The target is a TonB C-terminal domain-containing protein from Bacteroidota, possibly a single domain of it.

Target sequence: MKNLIVLMAILIPLVSFSQSNTDGQILRKCEIMPAFGECVDAPMEDIYRCSSMALMEYVGAETKYPETALVSKTEGTIYLVFVVETDGSVNDVKVMRGIGDSEGAKALEEEALRVVKGLPNFRPGTEKGEAVRIEYILPVKFLL

Starting binder: MINYEEFFFLQQAYKDSESGEEAARLYLSYLKKTNKKKYKKLKKKYEKVKDELSKLSDDDMIDAFVLVAIDVLDAD

Predicted structure:
Amino acid sequence: MKNLIVLMAILIPLVSFSQSNTDGQILRKCEIMPAFGECVDAPMEDIYRCSSMALMEYVGAETKYPETALVSKTEGTIYLVFVVETDGSVNDVKVMRGIGDSEGAKALEEEALRVVKGLPNFRPGTEKGEAVRIEYILPVKFLL
Amino acid sequence: MINYEEFFFLQQAYKDSESGEEAARLYLSYLKKTNKKKYKKLKKKYEKVKDELSKLSDDDMIDAFVLVAIDVLDAD
């Protein structure tokens, strides 16, 4: 909610979430979406859903509740945005929407960032047979 | 707390839309069928801000709509 008001008041004119790099533009969609884990074997139309679910499962297994957030009983969902590069590596990991500015909230953001920065490589997305850079939005849920 | 199925369809609107109005139309239509409480909340919030959002580029309006929607989906 606070992030929405700030965004509306500023009119977020150059939102970094969808910012494109002209040499290898970052796309939201391509013909064959990036595939995570066993989703490389999924039908083309299912790769994105398969990969999104597999990512949420992987990240859920890898996250650890930070002590600062445990003590303050801070919980919520951190929304990250990242790029799957043309070699399948994960890069440009950023917090799209956090929980707030408390030490517990920042600790949750740092844990989410740590896990997503350490993701194994995807099979890269392709457009007309060429590997492309694809933006992903991923929720990371912390619930006590 | 976020419902992953509801978030997945928001990602679909984000991925498939060419404008923020299209993203809003697609996602509100989905919620109207699946979760009337969240539909009413999102529609109310979107209507309050859509004139300001419409001043943004298409890509920026899509991003802004996603953030508006996330606040509704994540509320409870």

Nothing here is measured: every structure and every effect on binding is a model's prediction.

The first variant combines Q11P and A64I. The binder's Gln11, in helix 1, rests on the target's Tyr48 and hydrogen-bonds to the backbone of Ile137, while Ala64 has no regular partner. The variant ranks far lower, and no reliable complex emerges. Proline cannot donate that hydrogen bond and tends to break helices, making it the likelier cause, though it is not tested alone.

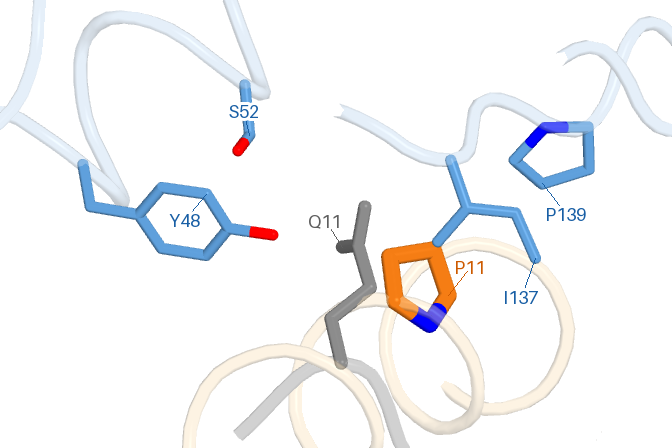
Q11P beside the target's Tyr48, Ser52, Ile137 and Pro139, with the old side chain gray, the new one orange and target residues blue. The close-ups each come from a single predicted structure, whose polar contacts are dashed; the discussion ignores those that don't recur across predictions.

Next come E52W, D60T and D71W. Of the original residues, only Asp71 in helix 4 engages the target, through a salt bridge to Arg97. Predicted affinity falls. Trp71 merely grazes Arg97 and the other two stay out of contact, which points toward the lost charge pair.

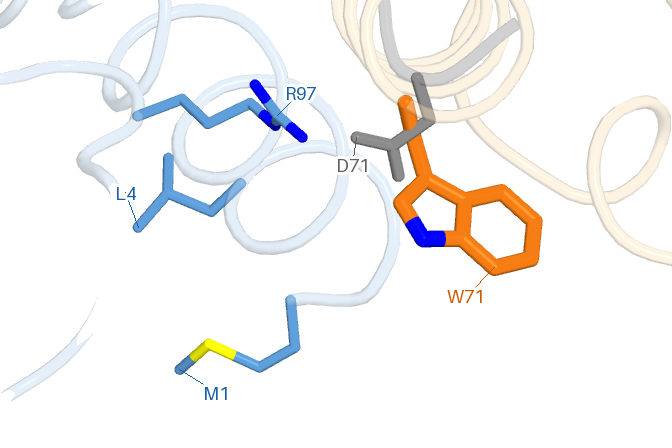
D71W with the target's Met1, Leu4 and Arg97.

D71W is then made alone, replacing the same salt-bridging aspartate. It underperforms in silico. The indole lies against the target's Arg97, but the binder shifts, and its Ile2 loses a backbone hydrogen bond to Lys141. Aromatic packing seems a poor substitute for a carboxylate here.

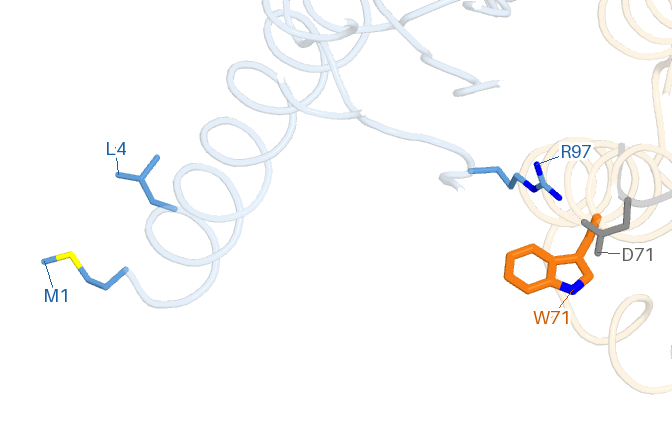
D71W as a single mutation, near the target's Met1, Leu4 and Arg97.

Y4F, F8Y and Y14R all alter helix 1. Tyr4 lies against the target's Met56, Pro139 and Lys141, and Phe8 against Tyr48, Arg49 and Ser52. Tyr14 touches Arg28 and Ile137, with hydrogen bonds to Arg28 and Glu135. The variant ranks higher and becomes the parent sequence.

In a shifted pose, Phe4 settles onto the target's helix at Ser52, Met53 and Met56, while Tyr8 retains Tyr48 and Arg49. Arg14 forms a salt bridge with Glu135 despite the nearby positive charge of Arg28, which now pairs with the binder's Asp63. Better nonpolar packing and new charge pairs may both contribute, but the credit cannot be divided.

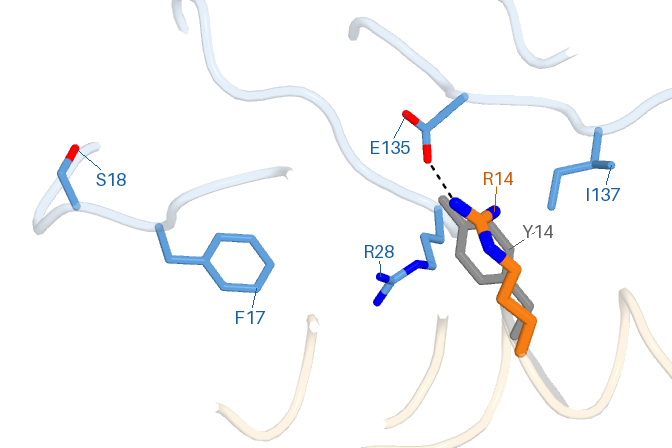
Y14R among the target's Phe17, Ser18, Arg28, Glu135 and Ile137.

Another variant carries L56F, I70N and D74Y. The binder's Leu56 sits in a loop with no lasting target contact. In helix 4, Ile70 packs against the target's Tyr79 and Arg97, and Asp74 hydrogen-bonds to the former and pairs with the latter. Predicted affinity falls sharply, leaving no trustworthy pose. Removing both a hydrophobic contact and a charge from one patch probably loosens this helix's hold.

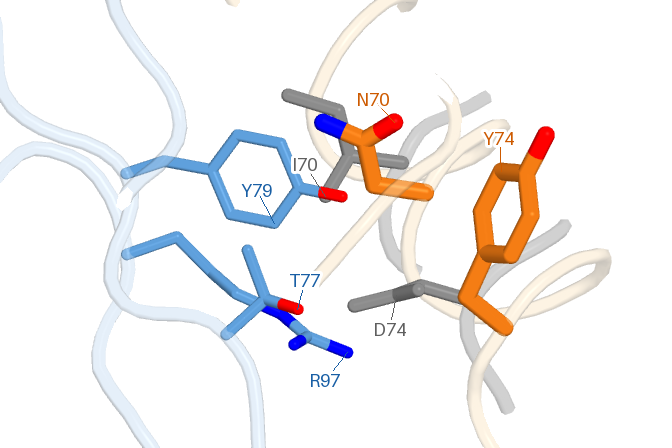
D74Y and I70N, overlaid on the parent's pose, with the target's Thr77, Tyr79 and Arg97.

I2L and F7L replace Ile2, whose backbone hydrogen-bonds to the target's Lys141, and Phe7, which covers Tyr79, Ile137 and Pro139. This pair ranks lower. Leu2 preserves the backbone bond, but Leu7 no longer reaches Ile137, suggesting that leucine is too small for this broad hydrophobic surface.

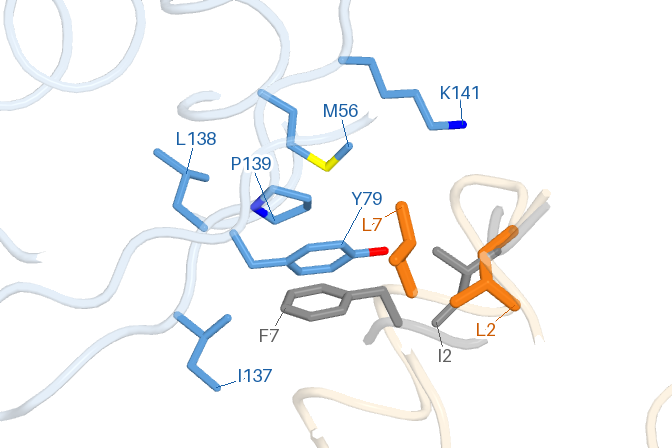
F7L and I2L near the target's Tyr79, Ile137, Pro139 and Lys141.

D16N neutralizes a helix 1 aspartate that forms a salt bridge with the target's Lys29. It outperforms the parent sequence in silico and is carried forward. Asn16 only brushes Lys29 in this model, although later models show a hydrogen bond. The contacts do not explain the gain, but this salt bridge appears dispensable.

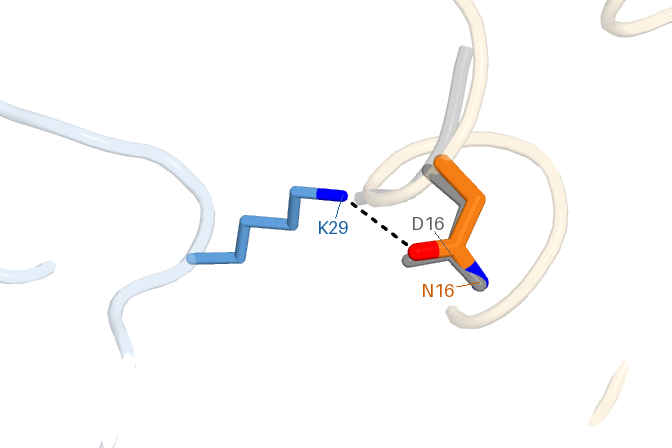
D16N next to the target's Lys29.

I2E, F7L and K15D follow. Ile2 now touches the target's Tyr79 as well as Lys141, Phe7 spans its hydrophobic patch, and Lys15 lies along Arg28, Lys29, Met33 and Tyr48. The variant ranks much lower. Glu2 scarcely meets Lys141, Leu7 again misses Ile137, and Asp15 retains only Arg28. Although both new acids sit near basic target residues, neither forms a salt bridge, so the lost packing probably goes uncompensated.

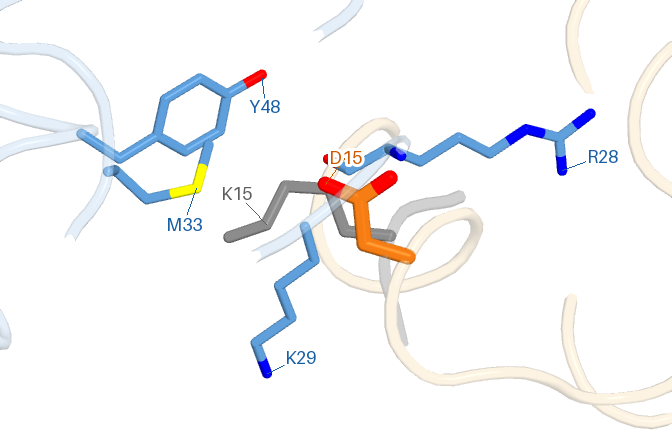
K15D with the target's Arg28, Lys29, Met33 and Tyr48.

E18K reverses the charge of a binder loop residue with no steady target contact. Predicted affinity is essentially unchanged, and the parent sequence stays. Lys18 also finds no partner, and the loss of Lys15's contacts with the target's Lys29 and Met33 carries no evident cost.

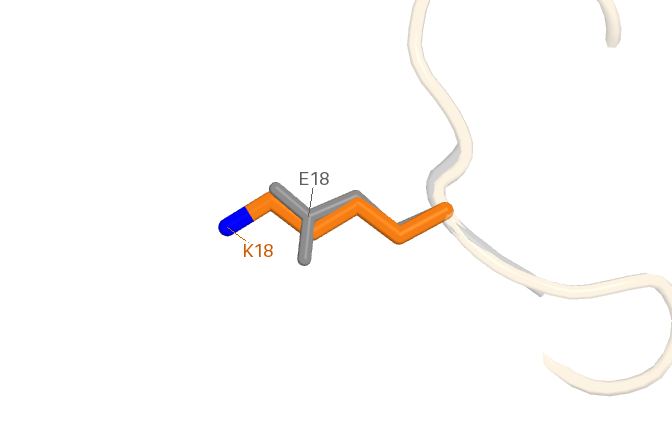
E18K, with no target residue close enough to draw.

M1L and E5Q act on the binder's Met1, which leans on the target's Lys141, and Glu5, which by now pairs with Arg49. The variant underperforms in silico. Leu1 just reaches Leu143, and Gln5 hardly touches Arg49. An amide cannot complement arginine's charge, though either mutation could be responsible.

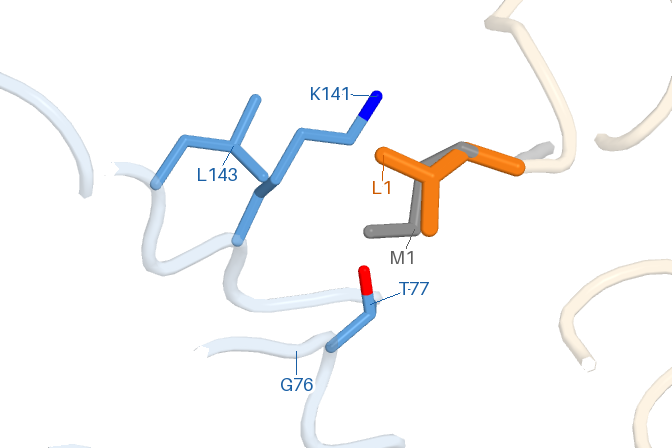
M1L near the target's Gly76, Thr77, Lys141 and Leu143.

Q12E and M61F change Gln12, which skims the target's Tyr48, and Met61, a helix 4 residue without a consistent target contact. Predicted affinity rises, and both mutations join the parent sequence. Glu12 still only skims Tyr48 and Phe61 stays off the interface, so the contacts offer no explanation. An effect within the binder's own fold is possible.

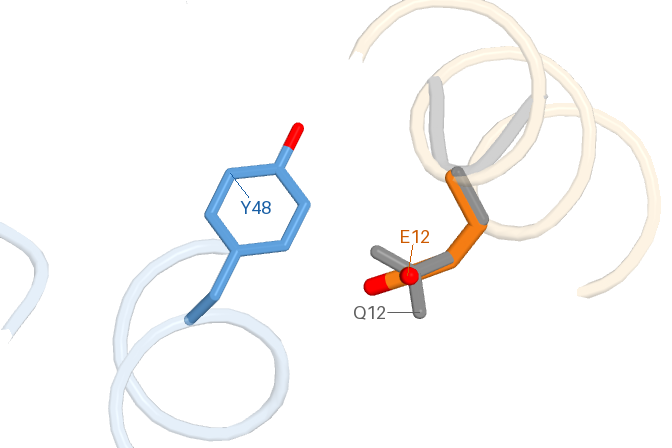
Q12E beside the target's Tyr48.

F4H puts an imidazole in place of the phenyl ring that rests on the target's Arg49, Ser52, Met53 and Met56. This single mutation ranks far lower. His4 keeps only Met56, implying that the methionine-rich surface needs a larger, less polar ring.

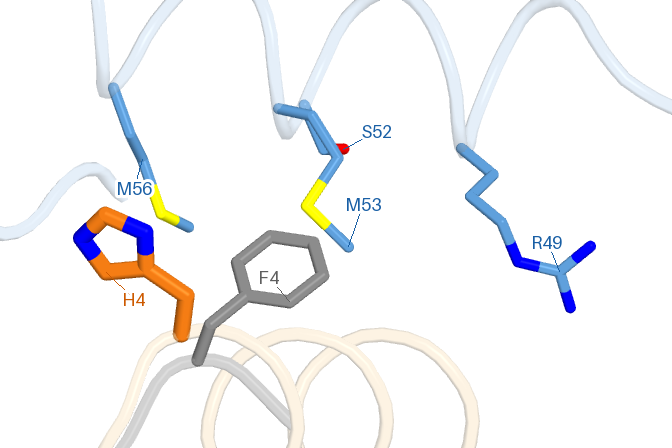
F4H against the target's Arg49, Ser52, Met53 and Met56.

F7W, Q11K and D71E arrive together. Phe7 covers the target's Tyr79, Ile137 and Pro139, Gln11 fits against Tyr48 and Ile137, and Asp71 pairs with Arg97. Predicted affinity falls steeply, and the binder cannot be placed with confidence. Tryptophan may crowd the site, lysine may bury a charge, and glutamate may misalign the salt bridge, but these effects are not separated.

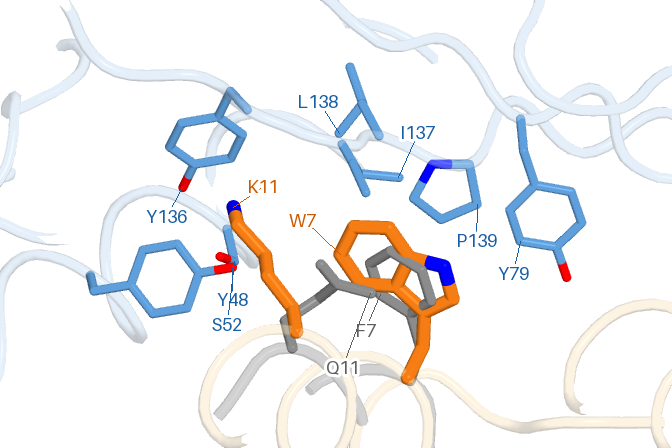
F7W and Q11K, overlaid on the parent's pose, near the target's Tyr48, Tyr79, Ile137 and Pro139.

R25E swaps the charge of a helix 2 residue that makes no stable contact with the target. The variant ranks about level and is not retained. Glu25 likewise stays clear, which presumably explains the indifference.

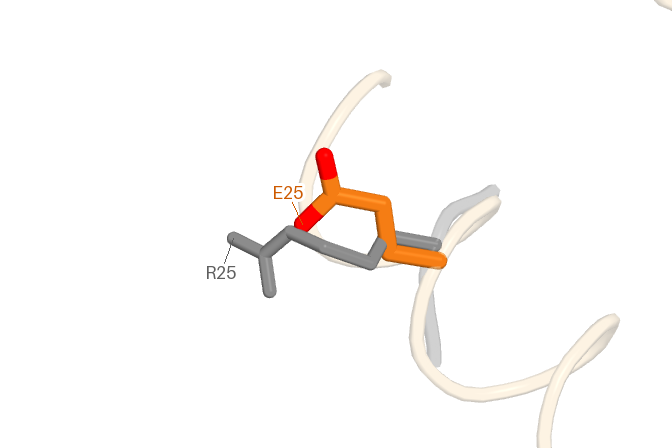
R25E, with no target residue within drawing range.

F4Y and R14L alter Phe4, seated on the target's helix, and Arg14, which touches Arg28 and Ile137 and pairs with Glu135. The variant underperforms by a wide margin in silico. Tyr4 returns to Met56, Pro139 and Lys141, as in the starting binder, while Leu14 loses steady contact altogether. The hydroxyl may steer the ring away from Met53, and leucine offers Glu135 no polar partner; either could matter.

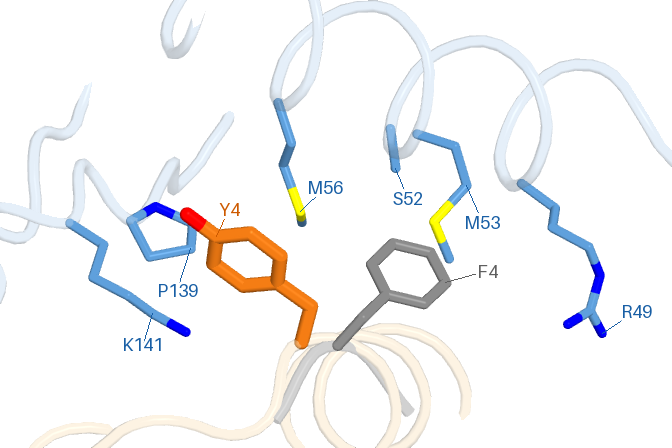
F4Y with the target's Arg49, Ser52, Met53, Met56, Pro139 and Lys141.

N3T changes a residue in the binder's N-terminal loop that has no regular target partner. Predicted affinity holds steady, and the parent sequence is kept. Thr3 remains uninvolved too, so the exchange probably matters little to the interface.

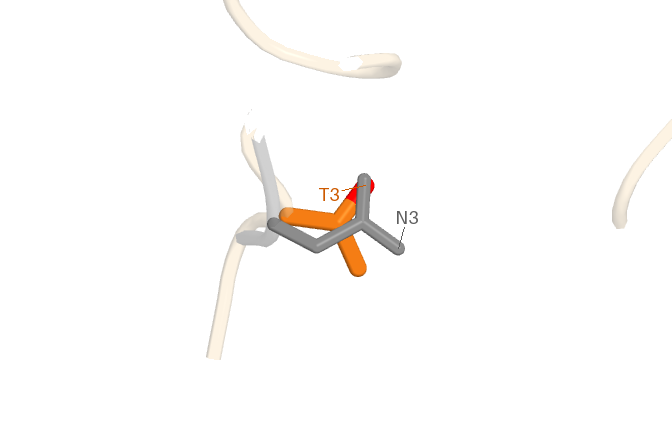
N3T, with no target residue near enough to show.

The best design overall carries Y4F, F8Y, Q12E, Y14R, D16N and M61F. It ranks far higher than the starting binder, and its interface is modelled with confidence.

Final binder: MINFEEFYFLQEARKNSESGEEAARLYLSYLKKTNKKKYKKLKKKYEKVKDELSKLSDDDFIDAFVLVAIDVLDAD

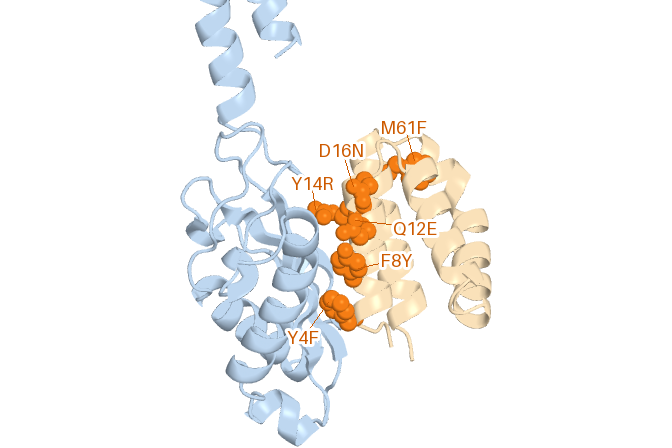
The final complex, with the target pale blue, the binder pale orange and side chains that differ from the start as orange spheres.

For this target, the predictions favor an interface carried by helices 1 and 4. In helix 1, the clearest preference is for Phe4 on the target's Met53 and Met56. The best model also has Phe7 across Tyr79, Ile137 and Pro139, an aromatic residue at position 8 against Tyr48 and Arg49, and Gln11 against Tyr48 and Ile137. Around these, the binder's Glu5 pairs with Arg49, Arg14 pairs with Glu135, Lys15 supplies a long side chain for packing, and neutral Asn16 is preferred beside Lys29.

In helix 4, the predictions favor hydrophobic Val66 and Leu67 on the target's Met96, and Ile70 on Tyr79 and Arg97. Acids complete the fit, with Asp59 and Asp63 facing Arg28, and Asp71 and Asp74 facing Arg97.

The models argue most directly against histidine at binder position 4 and tryptophan at 71. With less certainty, because the mutations come in groups, they disfavor resizing Phe7, putting proline or lysine at 11, shortening residues 14 or 15, and removing the charge at 5 or 74. The substitutions tried at positions 3, 18 and 25 make little predicted difference.